Q: The target is human protein FAM3C: QVFEIKMDASLGNLFARSALDTAARSTKPPRYKCGISKACPEKHFAFKMASGAANVVGPKICLEDNVLMSGVKNNVGRGINVALANGKTGEVLDTKYFDMWGGDVAPFIEFLKAIQDGTIVLMGTYDDGATKLNDEARRLIADLGSTSITNLGFRDNWVFCGGKGIKTKSPFEQHIKNNKDTNKYEGWPEVVEMEGCIPQKQD

The starting design is a 92-residue minibinder: GPEEGFTLEEFIEVVKEFARRNGFMINHEVDGDVVDFYLMGDEAELDIVYNARTHMITLVIEDDDSARIAQLYMLFHALASRSLREVLRRRQ

Computed backbone of the complex, before any changes:
Amino acid sequence: QVFEIKMDASLGNLFARSALDTAARSTKPPRYKCGISKACPEKHFAFKMASGAANVVGPKICLEDNVLMSGVKNNVGRGINVALANGKTGEVLDTKYFDMWGGDVAPFIEFLKAIQDGTIVLMGTYDDGATKLNDEARRLIADLGSTSITNLGFRDNWVFCGGKGIKTKSPFEQHIKNNKDTNKYEGWPEVVEMEGCIPQKQD
Amino acid sequence: GPEEGFTLEEFIEVVKEFARRNGFMINHEVDGDVVDFYLMGDEAELDIVYNARTHMITLVIEDDDSARIAQLYMLFHALASRSLREVLRRRQ
């Protein structure tokens, strides 16, 4: 069911101007899993994710209509936010965040080393993902299929979907540099978003 | 006029607070005087558009449960109305 209403804020109060349909609407296009623009092929998992917006709105990660990480779930935080899923089933294995501005990189490295082969790895930044990163952490993430991690800098926005044991670079990665001349917010770039279809691991 | 409704920044904060209170993943894009939001929850989805020049808000709620749709509309309206009065008072 779809409900649409227009409200006028110009009169010091918020007044409804019209309600086009309060029971059901059929005029909107079909919604695909996680709100992506089209259906995935068979034996693929749909995903959609976004980086945080500045230091205010946390990142979001959705896999197969299951919101894995969000501000609402209270499982996101400053730094790099990670969701792990089984590559064959899409089942959520873990969600965790690691503060890379004020925290310690060692627990993040231990977490990365423990990821089992065949795991889907989804990562997104919130605020700053780079200050505490070191070369070892960057190499571990590059081994998951990231190209951009070697150049991730202070307050860059970055989203990535890779896998443990993949042999090639992941096609699912977006990176927007923090740049005073192009930033959408004071001190941070625009939100980066990404969606796609992840091939399921076959037996 | 331009000083009567929310600025884009003021309205963005209203929608972020609504999303936080009600458990929605939120994204937005700004294009000139217009901001467009997508809110994704476990069961409901919302699209919200605000034009800071006309002060018009378009709210679209999609959910299988009409009672939940009505509740979300009422909660958004209450928060936005209260916030509007607060920002207008602060400008005096």

How does it sit?

A: It has no reliably predicted placement on the target. Every structure and binding outcome here comes from modelling the interface, not from measurement.

Q: What do the binder replacements H28M in strand 1 and H77L and R85H in helix 2 do?

A: The old residues have no assignable contacts. Predicted binding is about unchanged and the placement remains uncertain, so the starting design stays as the template, the design that variants build on.

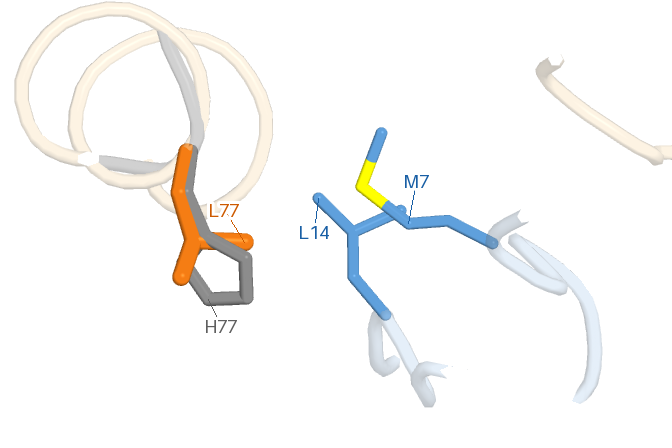
H77L with target Met7 and Leu14, the old binder overlaid on the new pose (old side chain gray, new orange, target blue). In every panel, a dashed line is a polar contact in that particular model; a bond that most other predictions lack is treated as absent in the text.

Q: And F24Y in a loop, with L59I in strand 4?

A: Neither original has a known partner. The modelled interaction holds level, with no dependable structure to interpret.

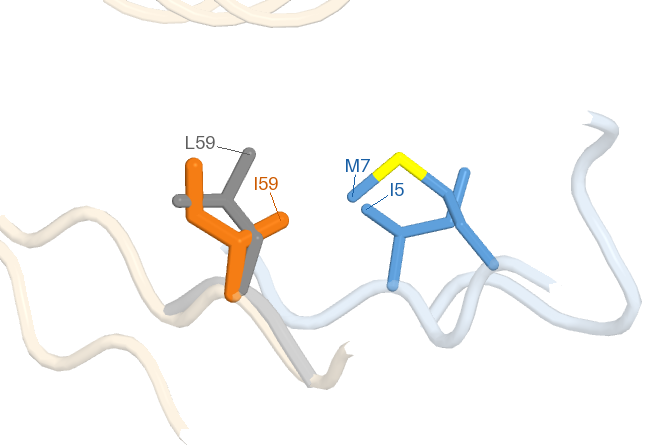
Overlay of L59I with target Ile5 and Met7.

Q: What about T58F in strand 4 and I69N in helix 2?

A: Again starting without defined contacts, these probably impair predicted binding. The placement is too uncertain to say why, and the template stays.

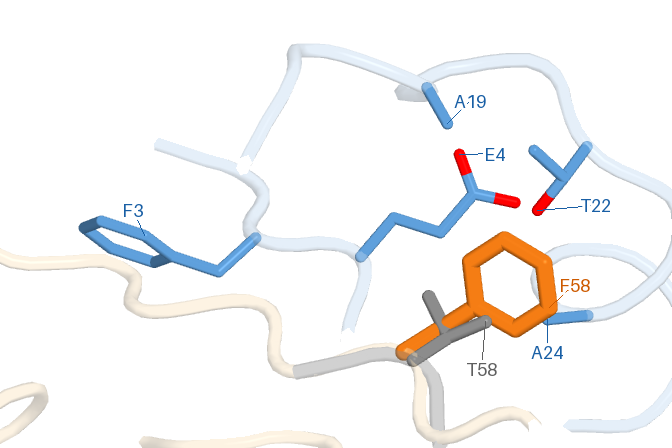
Overlay of T58F with target Phe3, Glu4 and Thr22.

Q: How do G23M in a loop, H55E in strand 4 and S66Q in helix 2 fare?

A: Their original partners are unknown too. The prediction hardly moves, and the binder still has no settled position.

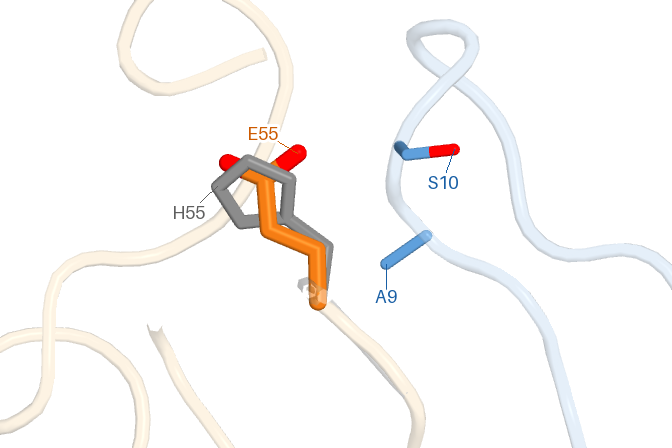
Overlay of H55E with target Ala9 and Ser10.

Q: What follows from D64Q in a loop and F76W in helix 2, neither with an established contact?

A: A slight predicted gain, making this the template. Binder Gln64 grazes target Gln1, and Trp76 rests against target Met7. The larger ring may cover that methionine better, though the two replacements are not separated here.

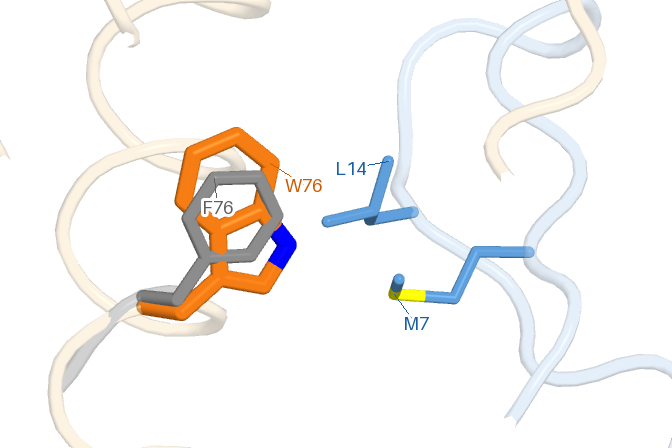
Overlay of F76W with target Met7 and Leu14.

Q: And F24R with T58M?

A: Binder Phe24 brushes target Glu193, while Thr58 lies against target Glu4 and Lys6. The modelled interface deteriorates, so neither replacement is kept. The placement becomes unreliable again, leaving no contacts to explain the loss.

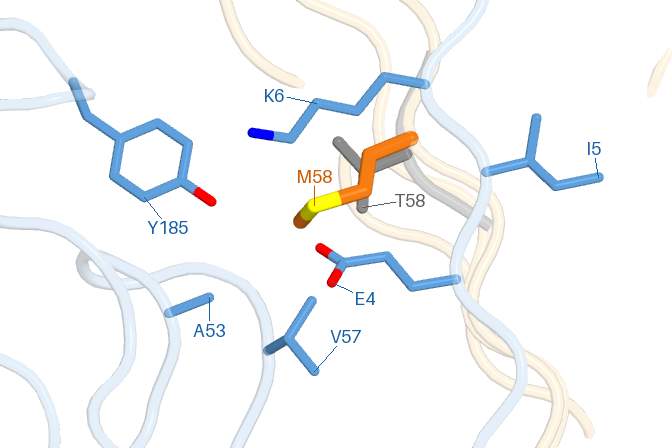
Overlay of T58M with target Glu4, Ile5 and Lys6.

Q: What about M25F in strand 1 and M40Y in strand 2?

A: Binder Met25 sits against target Lys48, Met49 and Lys60, whereas Met40 only skims target Cys34, Lys60, Cys62 and Val67. The modelled interaction gets much stronger, and both replacements enter the template.

Phe25 keeps the same partners. Tyr40 meets target Arg31 and Gly35 and makes a backbone hydrogen bond to target Lys60. Elsewhere, binder Arg20 gains a salt bridge with target Glu190. Rigid aromatic rings plausibly fill this surface better than flexible methionines.

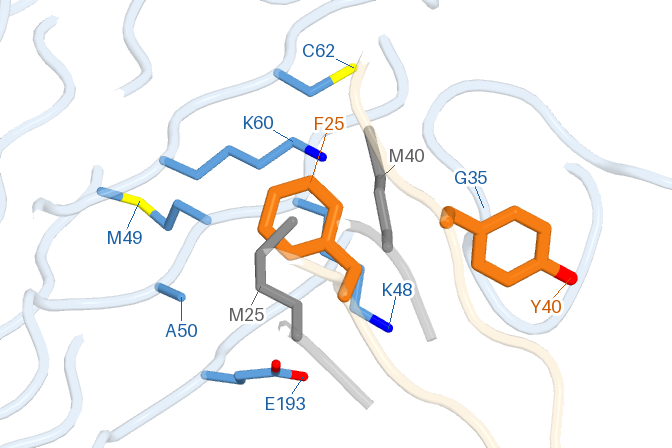
M25F and M40Y with target Gly35, Lys48, Met49, Lys60 and Cys62.

Q: What happens with E4D in a loop, plus H55L and T58H in strand 4?

A: Binder Glu4 has no steady partner. His55 pairs its backbone with target Ala9 and touches Ala9 and Ser10, while Thr58 leans on target Glu4. The variant is predicted to improve binding and becomes the template.

His58 hydrogen-bonds to target Glu4 and contacts target Lys6, Leu55 retains the backbone pairing, and Asp4 just reaches the target loop around Ala9. Binder Tyr40 adds contacts with target Cys34 and Cys62 and a hydrogen bond to target Asp65, although Arg20 loses its salt bridge. The new hydrogen bonds may account for the gain.

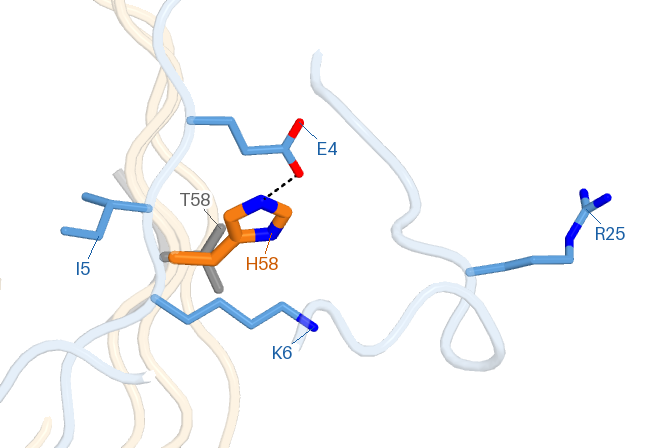
T58H with target Glu4, Ile5, Lys6 and Arg25.

Q: And Q64D, with S81D in helix 2?

A: Binder Gln64 and Ser81 make only glancing contact with target Gln1 and Leu14, respectively. The modelled interaction gets stronger, and both are carried forward. The restored Asp64 remains marginal, but Asp81 settles against target Leu14 and hydrogen-bonds to its backbone. That may anchor the helix, though neither replacement appears alone.

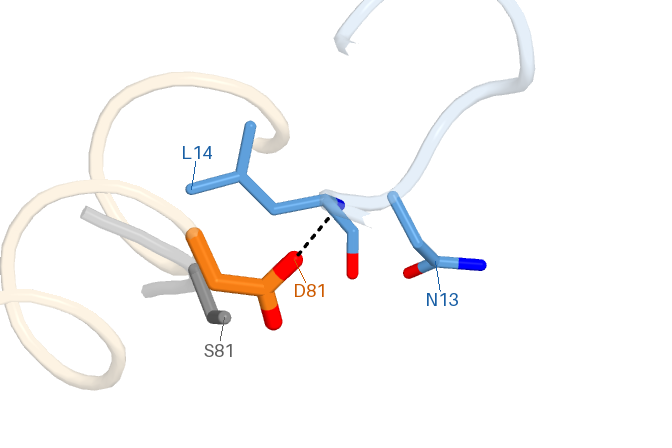
S81D with target Asn13 and Leu14.

Q: What do Y40L, L55H and W76F do together?

A: Binder Tyr40 covers target Cys34, Gly35 and Cys62 and bonds to target Lys60 and Asp65. Leu55 pairs with target Ala9, and Trp76 touches target Met7. The result is a large predicted loss, so the template stands.

His55 and Phe76 preserve their predecessors' contacts, while Leu40 keeps only target Cys34 and the backbone bond to Lys60. Losing tyrosine's ring and hydroxyl seems the likeliest cause.

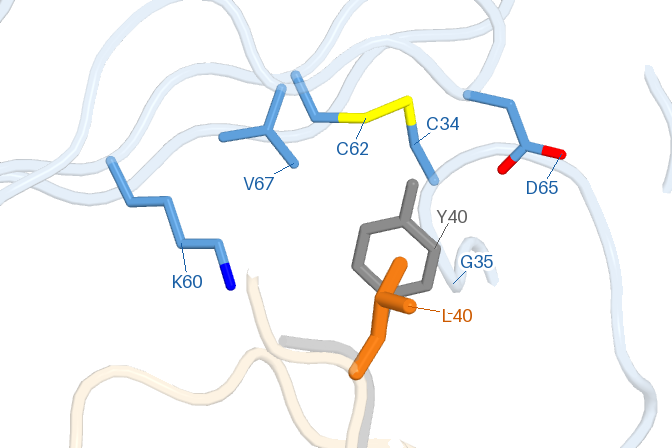
Y40L with target Cys34, Gly35, Lys60, Cys62 and Asp65.

Q: How about D42Y in a loop, M56H in strand 4 and R85H?

A: Binder Asp42 forms a salt bridge with target Lys60, hydrogen-bonds to target Ser70 and touches target Val72. Met56 lies against target Met7, Asp8 and Arg17, while Arg85 skims target Gly12 and Asn13. The modelled interface deteriorates sharply, and the variant is dropped.

No trustworthy placement remains. Removing the charge pair or the methionine's packing could be responsible, but their effects cannot be separated.

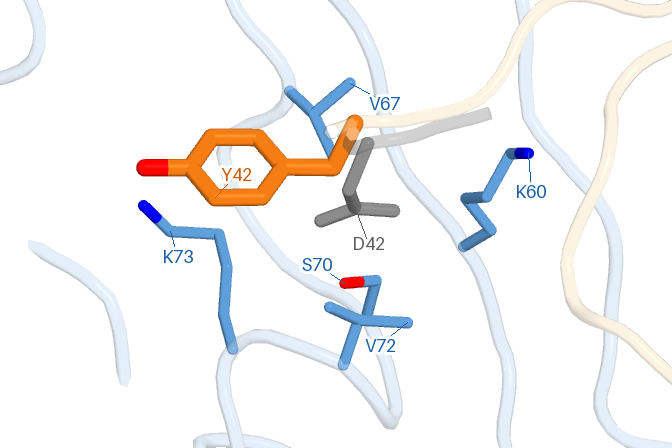
D42Y with target Lys60, Ser70 and Val72.

Q: And Y40L with D63S in strand 4?

A: Binder Tyr40 spans the target patch from Cys34 to Asp65 described earlier, and Asp63 pairs its backbone with target Gln1. This is predicted to impair binding greatly, and the template stays. Ser63 preserves the pairing, whereas Leu40 again loses target Gly35, Cys62 and Asp65, which points to the missing tyrosine.

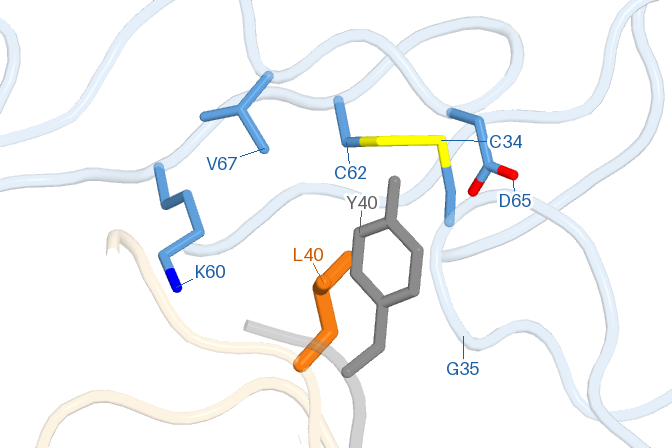
Y40L with target Cys34, Gly35, Cys62, Asp65 and Val67.

Q: What comes of H58D and D81N?

A: Binder His58 bonds to target Glu4 and touches target Lys6, and Asp81 holds target Leu14. Predicted binding stays about even, so neither is adopted.

Asp58 forms salt bridges with target Lys6 and Arg25 but approaches the target's negative Glu4, so attraction and repulsion may cancel. Asn81 keeps the bond to target Leu14 and adds one to target Asn13, suggesting that hydrogen bonding matters more than charge there.

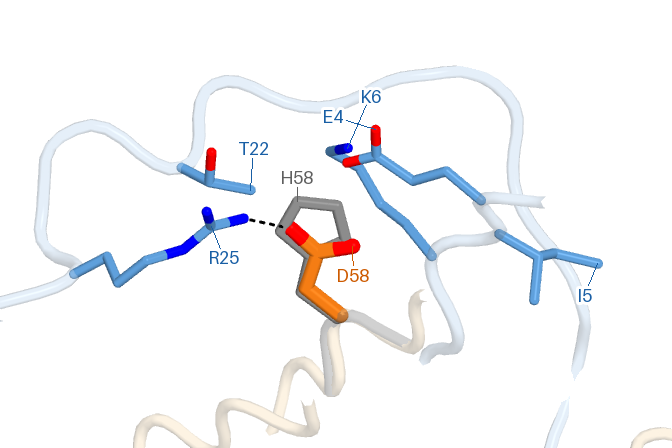
H58D with target Glu4, Lys6, Thr22 and Arg25.

Q: What about D47W in strand 3, with H58M?

A: Binder Asp47 has a salt bridge with target Arg31, and His58 its bond to target Glu4. There is no appreciable predicted change, and the template holds. Trp47 lies along target Thr27, Lys28 and Pro29, while Met58 contacts target Glu4 and Lys6 without the hydrogen bond. Added packing may offset the lost polar interactions.

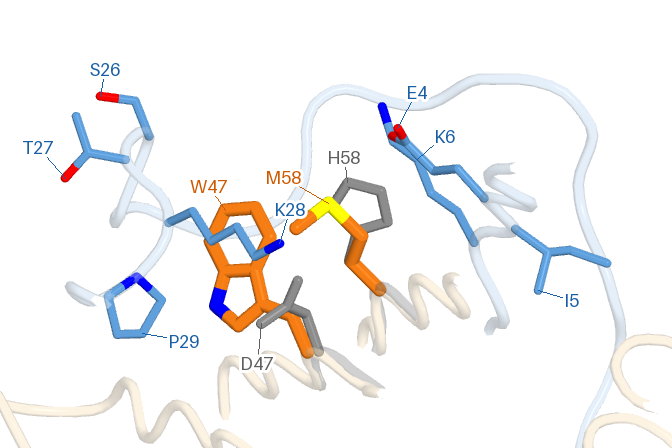
H58M and D47W with target Glu4, Lys6, Thr27, Lys28 and Pro29.

Q: And L55H with W76F?

A: Binder Leu55 meets target Ala9 and Ser10, and Trp76 meets target Met7. The modelled interaction is essentially the same, leaving the template in place. Both new residues keep those contacts. Since this pair plus Y40L gives a large predicted loss, the comparison singles out Y40L as the cause.

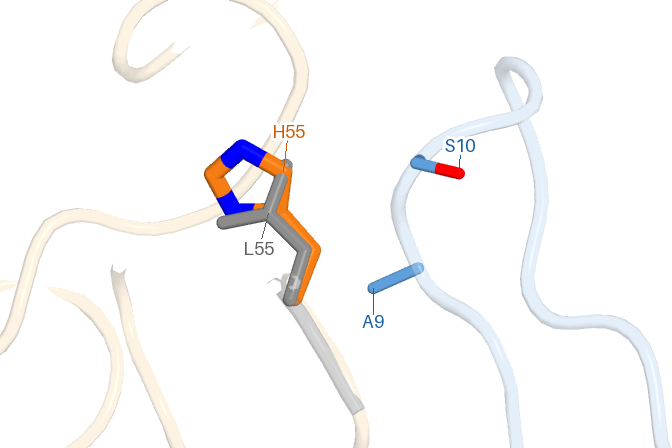
L55H with target Ala9 and Ser10.

Q: Which design comes out best overall?

A: The one carrying E4D, M25F, M40Y, H55L, T58H, F76W and S81D: GPEDGFTLEEFIEVVKEFARRNGFFINHEVDGDVVDFYLYGDEAELDIVYNARTLMIHLVIEDDDSARIAQLYMLWHALADRSLREVLRRRQ

Its predicted binding is far stronger than the starting design's, with moderate confidence in the modelled interface.

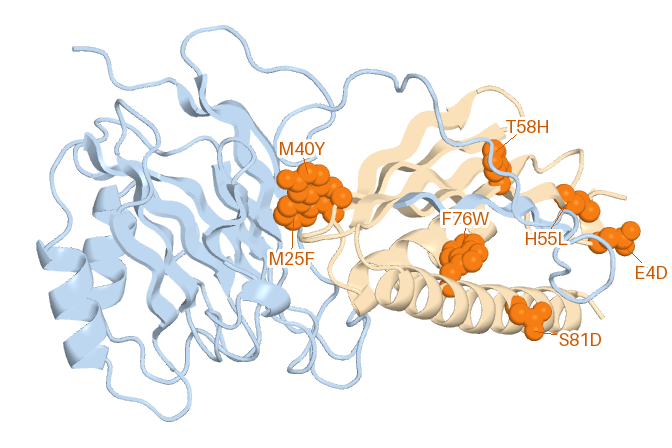
The whole final complex, target pale blue and binder pale orange, with side chains that differ from the start as orange spheres.

Q: What does this target want from a binder?

A: The predictions favor an extended strand pairing, with binder residues 55, 57, 59, 61 and 63 bonding backbone to backbone with target Ala9, Met7, Ile5, Phe3 and Gln1. Alongside it, helix 2 covers target Phe3, Ile5 and Met7 with Ile69, Tyr73 and an aromatic residue at 76. Aspartate or asparagine at binder position 81 reaches the backbone of target Leu14.

On a second patch, they favor binder Phe25 against target Lys48, Met49 and Lys60, and most clearly Tyr40, which covers target Cys34, Gly35 and Cys62 and hydrogen-bonds to target Asp65. Binder Asp42 complements target Lys60.

Binder positions 47, 55 and 58 show some latitude, depending on the accompanying replacements. The predictions argue against shrinking Tyr40 to leucine and, with less certainty about the individual culprit, against giving up the acid at 42 or the methionine at 56.